Target, protein FliT from Paraburkholderia: MTTEALTRAAQLTHEIHAAVLQRDWLRAETLIAERSPLLMSLKREQPPKALALIREIQTLDEQISAAARVGLDRLTEENVQARQRINSVSQYHAIGMLQR

Starting design, a 75-residue minibinder: MSREEIIKMMKAFLEFHEYFYNNDDDELIARFFGIDPDDDELLKRGKKQLKILFVIGMVEMASILLEDFLKENEQ

The two are predicted to dock like this:
Amino acid sequence: MTTEALTRAAQLTHEIHAAVLQRDWLRAETLIAERSPLLMSLKREQPPKALALIREIQTLDEQISAAARVGLDRLTEENVQARQRINSVSQYHAIGMLQR
Amino acid sequence: MSREEIIKMMKAFLEFHEYFYNNDDDELIARFFGIDPDDDELLKRGKKQLKILFVIGMVEMASILLEDFLKENEQ
């Protein structure tokens, strides 16, 4: 694995970050799948230039994870609220039937 | 967690992701999230949620992998 592979991984990481900020989850997903083999093929011996690229990727990945978790939290809240609204309507209909 | 264990988990995530991408398995997505498969709105949200979970999971596993490399070189 070469410094060229880490340079490409860093480039992809910048694109992943931009995609996540725009909530383009399909693009982020595709870019993550493309980046992954580059990272999994890393060798134990790394020159100093490669370590700088690794730190850059780590910094971006922390920001990506935080932004993606915000997106996940918003989506999870919408799911719960939708289900609670349906349940409330069903309960209201049952009460109405009892009152005749 | 060892480097080899992390790579094995990342590979498993990629295989799982490829299955959903290639098969568009709405029934499995509905079962995974506990959604009525006939509720199109919730199913679409579940598919989006799966993409976000893939991104988060892969990025966090990558962070563990890269931390291991940095620690080896810092002493």
């Amino acid at each position: 694995m070469t410094t060229e592979a880490l340079t490409r991984a860093a480039q992809l990481t910048h694109e992943i970050h931009a995609a996540v900020l725009q909530r383009d989850w399909l693009r982020a997903e595709t870019l993550i799948a493309e980046r992954s083999p580059l990272l999994m093929s890393l060798k134990r011996e790394q020159p100093p230039k490669a370590l700088a690229l690794i730190r850059e990727i780590q910094t971006l990945d922390e920001q990506i994870s935080a932004a993606a978790r915000v997106g996940l939290d918003r989506l999870t809240e919408e799911n719960v609220q939708a289900r609670q609204r349906i349940n409330s309507v069903s309960q209201y209909h049952a009460i109405g039937m009892l009152q005749r | 967690m060892s480097r080899e264990e992390i790579i094995k988990m990342m590979k498993a995530f990629l295989e799982f992701h490829e299955y959903f991408y290639n098969n568009d398995d709405d029934e499995l997505i509905a079962r995974f999230f506990g959604i009525d498969p006939d509720d199109d709105e919730l199913l679409k949200r579940g598919k989006k949620q799966l993409k976000i979970l893939f991104v988060i999971g892969m990025v966090e596993m990558a962070s563990i992998l890269l931390e291991d490399f940095l620690k080896e070189n810092e002493q």

The site is largely helical. The binder's first helix lies against target Glu29, Ala33, Ser36 and Met40. Its third helix runs from target Trp25, Leu72 and Leu75, past Ile32, to Ile54 and a loop that includes Leu42 and Arg44. All structures and binding outcomes here are computed, and none has been measured. Each mutant is made from the current lead, initially the starting design, and compared with it. Mutations are always in the binder, and the residues they contact belong to the target.

## Mutant 1

Is a mutant with H17P, R45K, Q49M and S63Q worth synthesizing, judged by its predicted affinity? Binder His17 hydrogen-bonds to Glu29, Arg45 touches Leu75 and the Glu78 backbone, Gln49 rests on Leu72 and Leu75, and Ser63 hydrogen-bonds to Gln58 through its backbone.

No, it is predicted to bind worse. Lys45 pairs with Glu78, Met49 keeps both leucines and Gln63 meets Asp61. Pro17 loses the hydrogen bond and, lacking a backbone NH, may disturb the first helix.

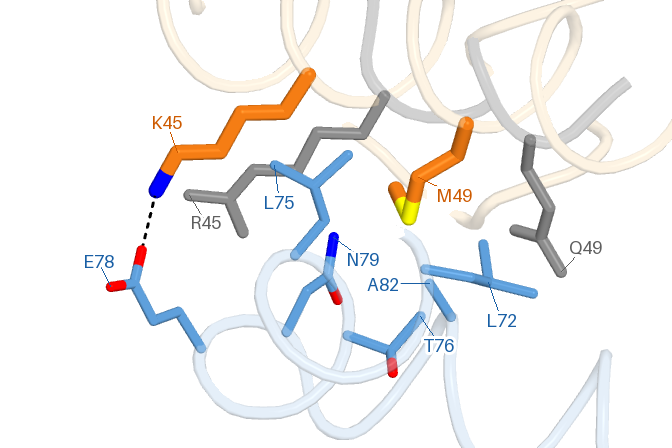
Q49M and R45K near target Leu72, Leu75 and Glu78, with old side chains gray, new ones orange and target residues blue. Only one of the repeated predictions is pictured each time, with dashes for its possible hydrogen bonds; a bond that most other predictions lack is treated as absent in the text.

## Mutant 2

What are L14V, M58Q, L66R and E67D expected to do to target engagement? Binder Leu14 lies on Ala33 and Ser36, Met58 on Ile32, and Leu66 on Ile54, Ile57 and Gln58. Glu67 hydrogen-bonds to Gln58.

Engagement is predicted to be much weaker. Val14 loses steady contact and Asp67 only grazes Gln58, although Gln58 of the binder gains a hydrogen bond to Ser36. Arg66 pairs with Asp61 but brings positive charge near Arg35 and two isoleucines, probably an awkward setting for it.

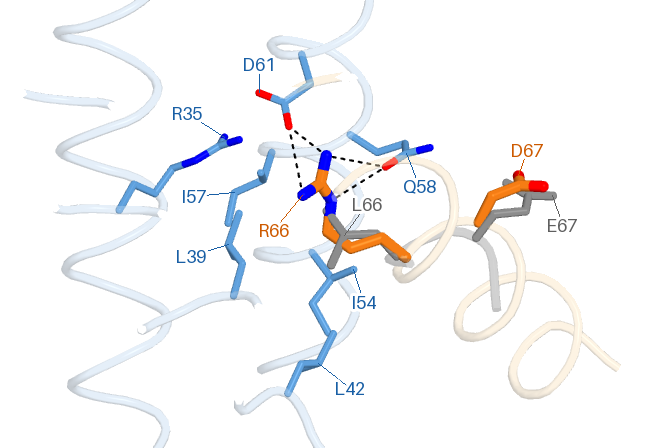
L66R and E67D near target Arg35, Ile54, Ile57, Gln58 and Asp61.

## Mutant 3

Do I35T, R45H and I56P make predicted binding tighter, looser or the same? Binder Ile35 sits in a loop without steady target contact, Arg45 meets Leu75 and Glu78, and Ile56 covers Ala68, Arg69 and Leu72.

Much looser, by prediction. Thr35 remains off the target, His45 makes only glancing contacts and Pro56 keeps just Ala68. Proline may distort the main binding helix, which would fit the loss of neighboring contacts with Trp25 and Leu26.

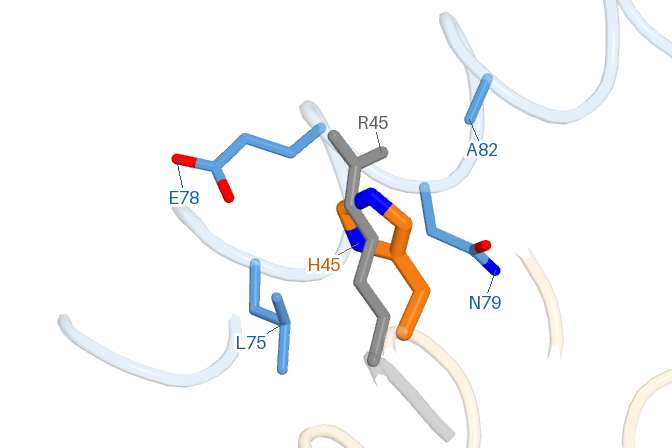
R45H near target Leu75, Glu78, Asn79 and Ala82.

## Mutant 4

Is binding expected to suffer from E4L, I7V, K51P and F69Q? Binder Glu4 forms a salt bridge with Arg44, and Ile7 touches Met40. Lys51 lies against Trp25, Leu26 and Glu29, and Phe69 against the Leu42 to Arg44 loop.

Yes, it is predicted to be impaired. Leu4 loses the salt bridge, Val7 keeps Met40 and Gln69 hydrogen-bonds to the loop backbone. Pro51 retains only Trp25, and this proline within a helix is a plausible culprit.

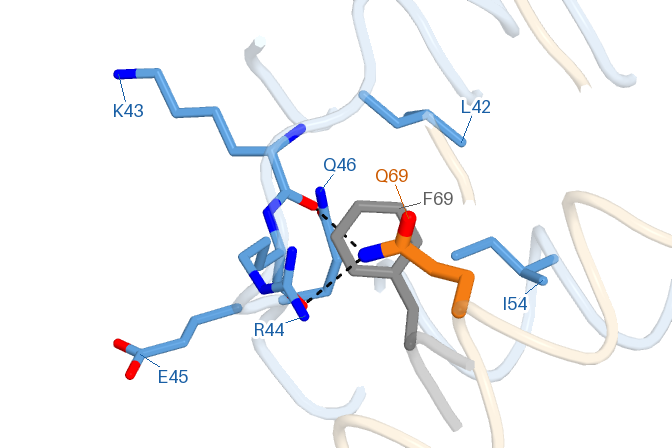
F69Q beside target Leu42, Lys43, Arg44 and Gln46.

## Mutant 5

Is the mutant with I35V, F54I, E67D and L70I predicted to be the better binder? Binder Ile35 has no steady partner, Phe54 covers Glu29 and Ile32, Glu67 hydrogen-bonds to Gln58, and Leu70 rests on Ile54 and Arg55.

No, it is predicted to be comparable, so the lead stays. Val35 is still off the target, and Asp67 and Ile70 preserve the old contacts. Binder Ile54 gives up Ile32, but small packing gains elsewhere may compensate.

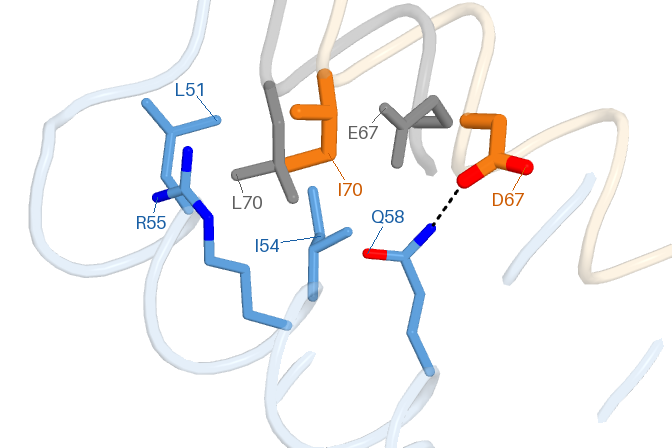
L70I and E67D near target Ile54, Arg55 and Gln58.

## Mutant 6

Would E4D, K51A and A62I be worth making if the goal is higher predicted affinity? Binder Glu4 pairs with Arg44, Lys51 touches Trp25, Leu26 and Glu29, and Ala62 only brushes Arg35, Leu39 and Asp61.

Yes, predicted binding improves, and this mutant becomes the current lead. Asp4 loses the salt bridge, but Ala51 keeps all three partners with a small, helix-friendly side chain, and Ile62 reaches Leu39. Binder His17 and Phe54 also settle onto Ala33. Closer nonpolar packing is a likely reason, though no single mutation can take the credit.

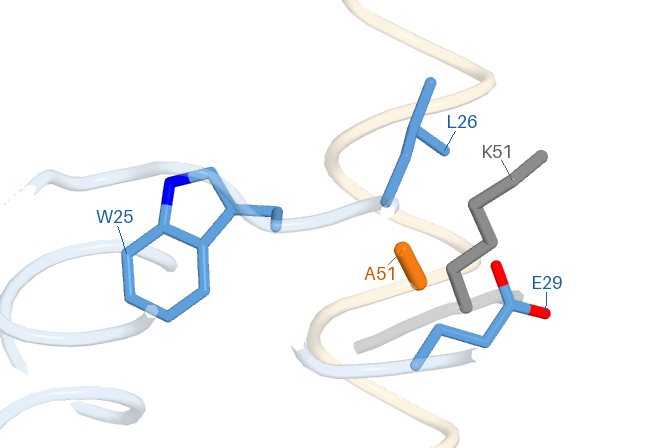
K51A against target Trp25, Leu26 and Glu29.

## Mutant 7

How are R45K, K47Y and K48Q predicted to affect engagement? In the current lead, Arg45 forms a salt bridge with Glu78, Lys47 grazes Leu26 and Lys48 leans on Trp25.

The prediction is weaker engagement. Lys45 keeps the bridge and adds Leu75, while Tyr47 and Gln48 touch what their predecessors did. Binder Ile7 slips off Met40, but the contacts offer no clear explanation.

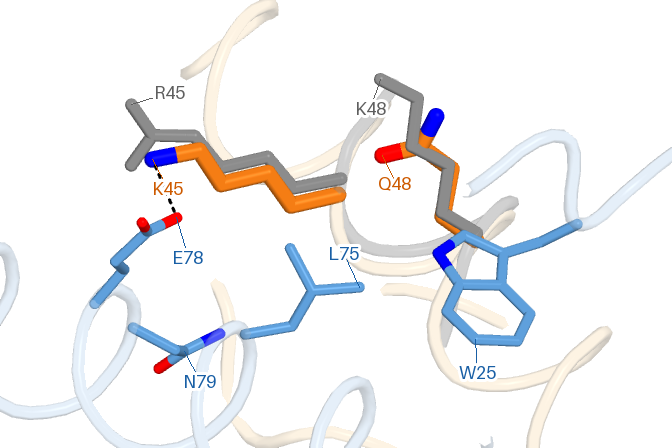
R45K and K48Q near target Trp25, Leu75 and Glu78.

## Mutant 8

What is the computed verdict on R3K, Y21K, K48Q and I56L: tighter, looser or the same? Binder Arg3 hydrogen-bonds to the Met40 backbone, Tyr21 has no steady partner, Lys48 touches Trp25, and Ile56 meets Ala68 and Arg69.

Predicted binding is tighter, and all four mutations pass into the new lead. Lys3, Lys21 and Gln48 make little or no target contact, whereas Leu56 adds Ser65 to its partners. Leucine suits a helix better than isoleucine and may fit this patch more closely, though its effect is not isolated.

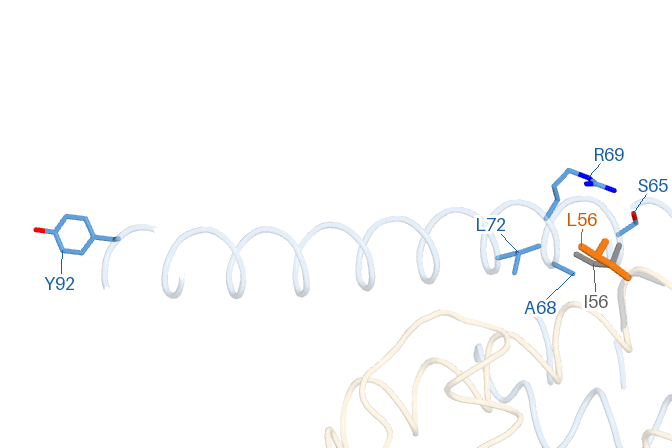
I56L beside target Ser65, Ala68 and Arg69.

## Mutant 9

Do K11F, L56M, L66N and F69Q impair predicted binding? Binder Lys11 touches Met40, Leu56 covers Ser65, Ala68 and Arg69, and Leu66 rests on Ile54 and Ile57. Phe69 now spans Leu42, Lys43, Arg44, Gln46, Leu51 and Ile54.

Yes, the model has it binding worse. Phe11 keeps Met40, and Met56 trades Ser65 for Leu72. Asn66 loses Ile57, while Gln69 keeps only Gln46 and a hydrogen bond to the Lys43 backbone. Two polar side chains probably serve this largely hydrophobic corner poorly.

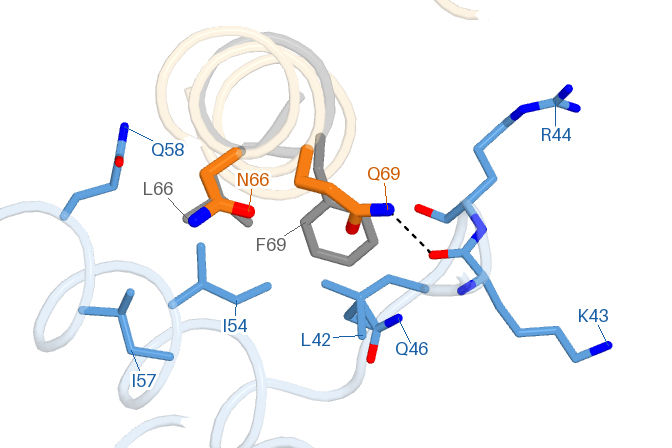
F69Q and L66N near target Lys43, Gln46, Ile54 and Ile57.

## Mutant 10

Are H17Y, A51V, L70I and E74L expected to give a better binder? Binder His17 contacts Glu29 and Ala33, Ala51 sits against Trp25, Leu26 and Glu29, Leu70 meets Ile54 and Arg55, and Glu74 pairs with Arg55.

No, it is predicted to be far worse. Val51 and Ile70 keep their partners, but Leu74 cannot form the salt bridge. Tyr17 holds Glu29 and loses Ala33, while binder Leu14 leaves Ala33 and Ser36. Added bulk at 17 or 51 may push the first helix away.

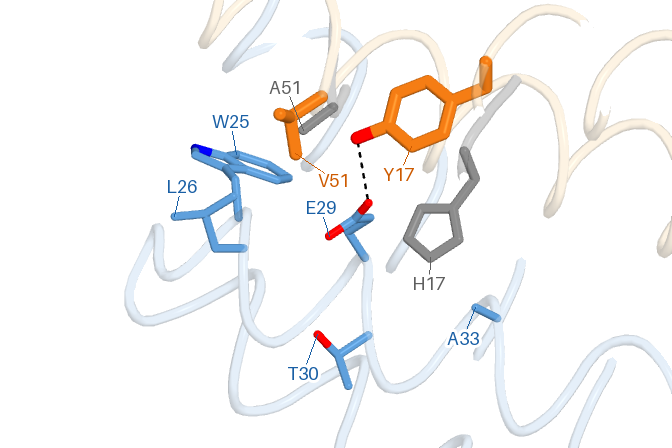
A51V and H17Y near target Trp25, Leu26, Glu29 and Ala33.

## Mutant 11

Going by predicted binding strength, do L53F, L56A and F69Y merit synthesis? Binder Leu53 touches Leu72, Leu56 covers Ser65, Ala68 and Arg69, and Phe69 lies between the target loop, Leu51 and Ile54.

No, this mutant is expected to bind much worse. Tyr69 keeps most contacts and hydrogen-bonds to the loop backbone, but Phe53 loses Leu72 and Ala56 scarcely reaches Ala68. Lost packing along that target helix is the likeliest cause.

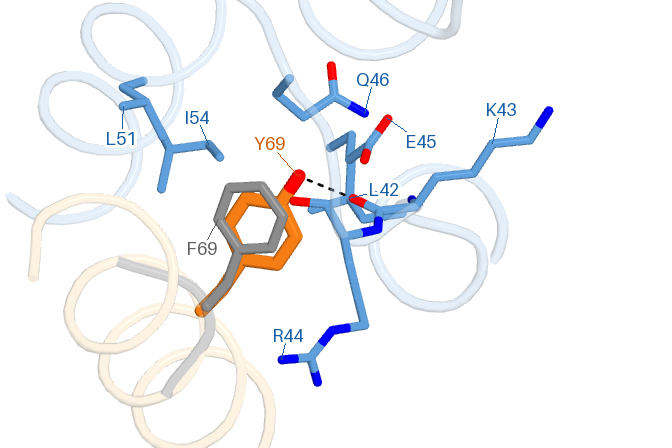
F69Y among target Lys43, Arg44, Gln46, Leu51 and Ile54.

## Mutant 12

What consequence would you predict for F54Y, M58F and E72D? Binder Phe54 covers Glu29, Ile32 and Ala33, Met58 touches Ile32, and Glu72 grazes Arg44.

Computed engagement is far weaker. Asp72 gains a salt bridge with Arg44 and Phe58 spreads onto Ala33 and Ser36, but Tyr54 keeps only Glu29. Isoleucine at 54 was tolerated without Ile32, so crowding by two enlarged side chains seems a better explanation than lost contact alone.

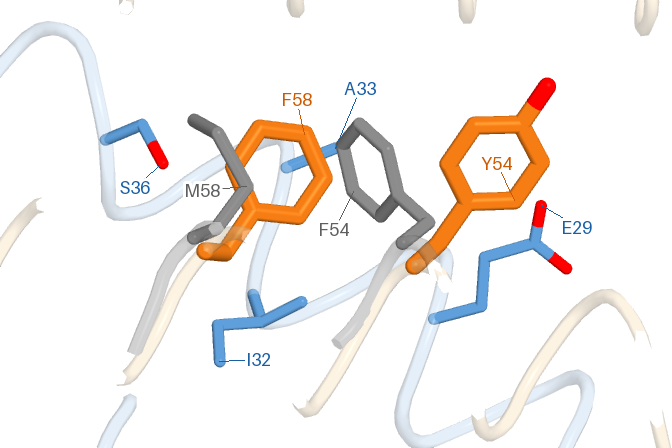
M58F and F54Y over target Glu29, Ile32, Ala33 and Ser36.

## Mutant 13

Will E60V, E67Q, F69L and N73G leave modelled binding tighter, looser or the same? Binder Glu60 pairs with Arg69, Glu67 hydrogen-bonds to Gln58, and Phe69 fills the corner by the loop. Asn73 touches Leu51 and hydrogen-bonds to the Arg44 backbone.

Looser, according to the prediction. Leu69 retains only Leu42 and Arg44, and Val60, Gln67 and Gly73 each give up a polar interaction. Those losses probably add up, and glycine may also fray the end of the helix.

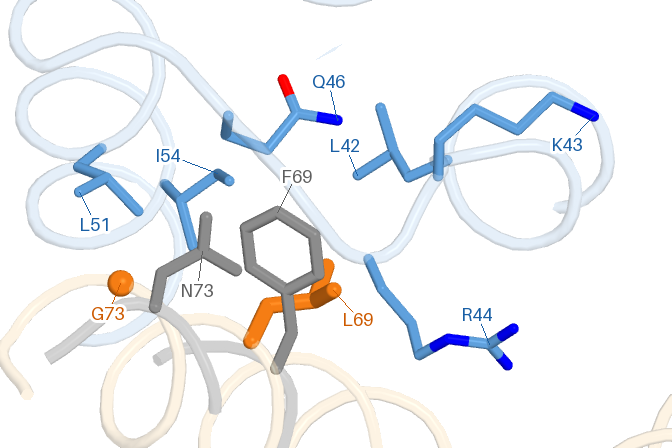
F69L and N73G near target Leu42, Arg44 and Leu51.

## Mutant 14

Is modelled binding impaired by I7V, Q48H, I62E and F69N? Binder Ile7 touches Met40, Gln48 brushes Trp25 and Leu75, Ile62 rests on Leu39, and Phe69 covers the loop, Leu51 and Ile54.

Yes, the predicted loss is large. Val7 keeps Met40, His48 meets Trp25 and Leu26, and Asn69 makes only a hydrogen bond to the Lys43 backbone. Glu62 pairs with Arg35 and hydrogen-bonds to Ser36, yet sits beside Leu39 and the negative Asp61. Burying that charge may cost more than the new bonds repay.

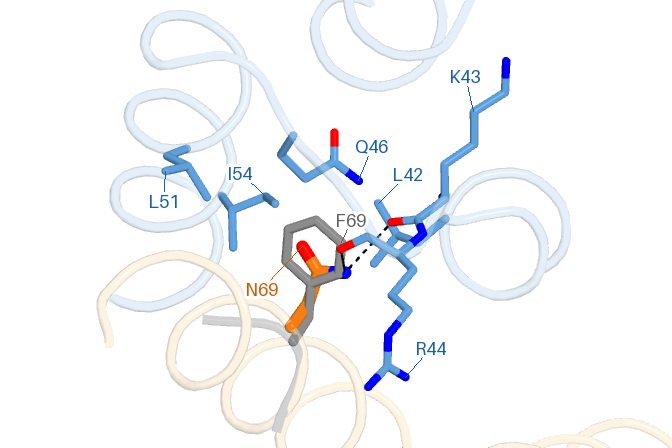
F69N near target Leu42, Lys43, Leu51 and Ile54.

## Mutant 15

Do R45K, Q48E, V55I and F69I make a better predicted binder? Binder Arg45 pairs with Glu78, Gln48 grazes Trp25 and Leu75, Val55 lies on Ala28, Glu29 and Ile32, and Phe69 spans the loop corner.

No, predicted binding is comparable, and the lead is unchanged. Lys45 keeps the bridge and adds Leu75, Glu48 leans on Trp25, and Ile55 keeps its partners. Ile69 touches only Leu42, so the broad reach of phenylalanine may be dispensable, or gains elsewhere may offset its loss.

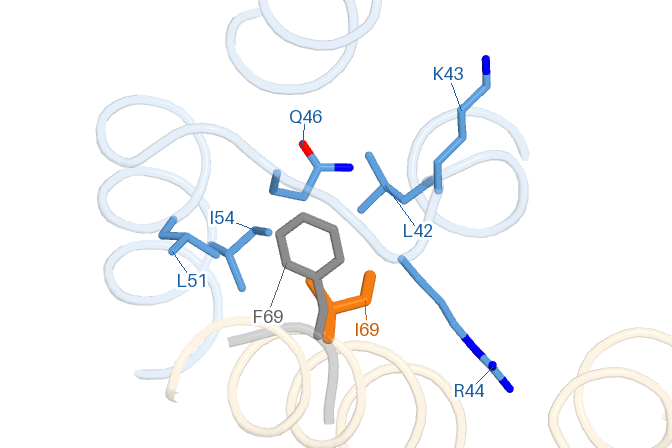
F69I near target Leu42, Arg44, Leu51 and Ile54.

## Mutant 16

Is predicted affinity a reason to synthesize the mutant with M10L, R45K, Q49M and I52V? Binder Met10 touches Met40, and Arg45 pairs with Glu78. Gln49 rests on Leu72 and Leu75 and hydrogen-bonds to Thr76 and Asn79, while Ile52 contacts Trp25, Ala68, Gly71 and Leu72.

No, weaker binding is predicted. Leu10 and Lys45 preserve their contacts, but Met49 loses both hydrogen bonds and Leu72, and the shorter Val52 misses Gly71. A poorer fit around target Leu72 is a reasonable inference.

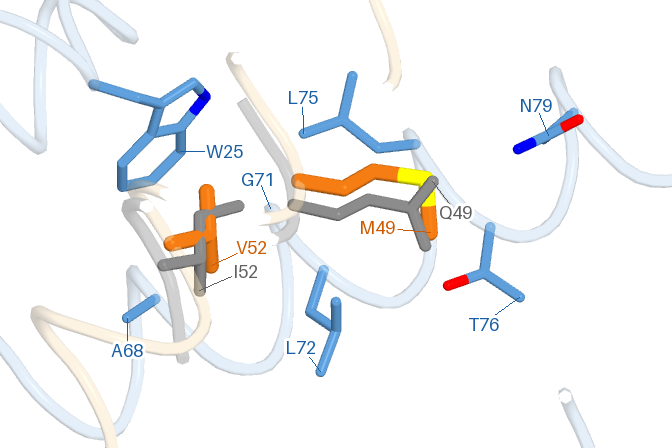
I52V and Q49M near target Trp25, Gly71, Leu72, Thr76 and Asn79.

## Mutant 17

What happens to predicted engagement with Q49S, E60L and L66E? Binder Gln49 contacts Leu72, Leu75, Thr76 and Asn79, Glu60 pairs with Arg69, and Leu66 lies on Ile54 and Ile57.

It is expected to weaken greatly. Ser49 keeps only the Asn79 hydrogen bond, and Leu60 loses the salt bridge. Glu66 leaves Ile57 and brings negative charge near Asp61. Arginine, asparagine and glutamate at 66 all appear in mutants predicted to be weaker, suggesting a need for a hydrophobic side chain.

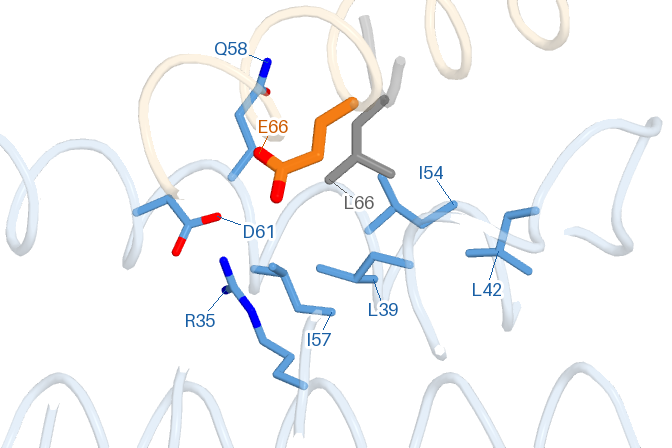
L66E near target Ile54, Ile57, Gln58 and Asp61.

## Mutant 18

Tighter, looser or the same: what is predicted for M10E, I35V, E67D and E72Y? Binder Met10 touches Met40, Ile35 grazes Arg83, Glu67 hydrogen-bonds to Gln58, and Glu72 brushes Arg44.

The computed verdict is much looser. Val35 stays peripheral, Asp67 keeps its hydrogen bond and Tyr72 rests on Arg44. Glu10 hydrogen-bonds to Ser36 but puts a charge against the nonpolar Met40. Since I35V and E67D were tolerated in mutant 5, suspicion falls on M10E or E72Y.

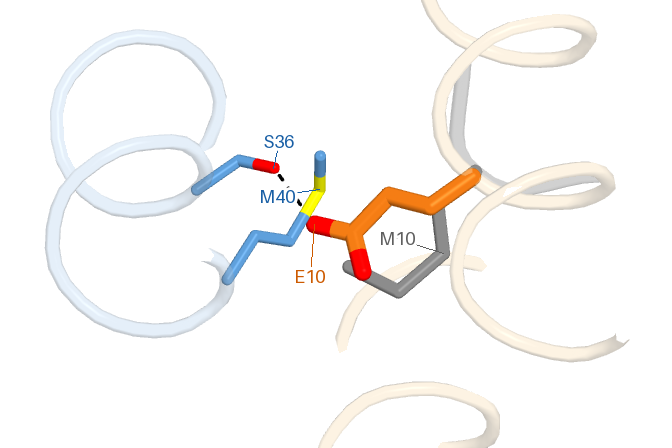
M10E beside target Ser36 and Met40.

## The final design

The best design overall is mutant 8, which carries R3K, E4D, Y21K, K48Q, K51A, I56L and A62I. It is predicted to bind far better than the starting design, with a confidently modelled interface.

Final sequence: MSKDEIIKMMKAFLEFHEYFKNNDDDELIARFFGIDPDDDELLKRGKQQLAILFVLGMVEMISILLEDFLKENEQ

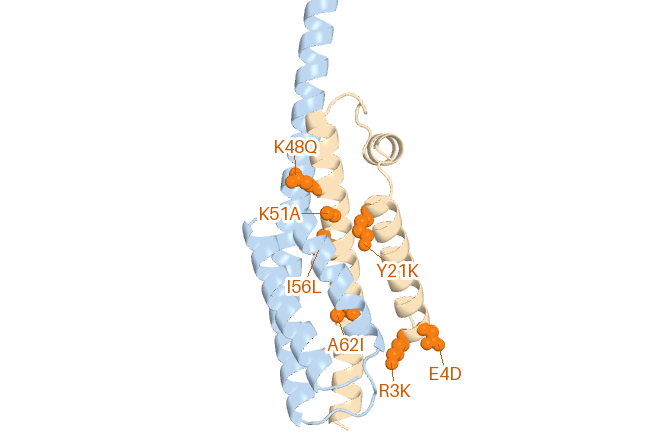
The whole final complex, with the target pale blue, the binder pale orange and the side chains that differ from the start as orange spheres.

## What the target wants

The mutations always came in groups, so preferences at single positions are inferences. The predictions favor an unbroken third helix with a nonpolar face: binder Ile52, Leu53 and Leu56 along target Ser65 to Leu72, Phe54, Val55 and Met58 over Ile32, Ile62 on Leu39, and Leu66 on Ile54 and Ile57. Position 51 appears best kept small beside target Trp25. Phenylalanine suits position 69, although isoleucine is tolerated in one combination. On the first helix, binder Ile7, Met10 and Leu14 cover target Met40, and His17 hydrogen-bonds to Glu29.

The favored polar contacts flank this core: binder Gln49 with target Thr76 and Asn79, a positive residue at 45 with Glu78, Glu60 with Arg69, Glu67 with Gln58, and Glu74 with Arg55. The predictions disfavor helical prolines, charges at binder positions 10, 62 and 66, shrinking 49, 52 or 56, and extra bulk near target Ala33. New hydrogen bonds and salt bridges do not appear to make up for a disturbed nonpolar core.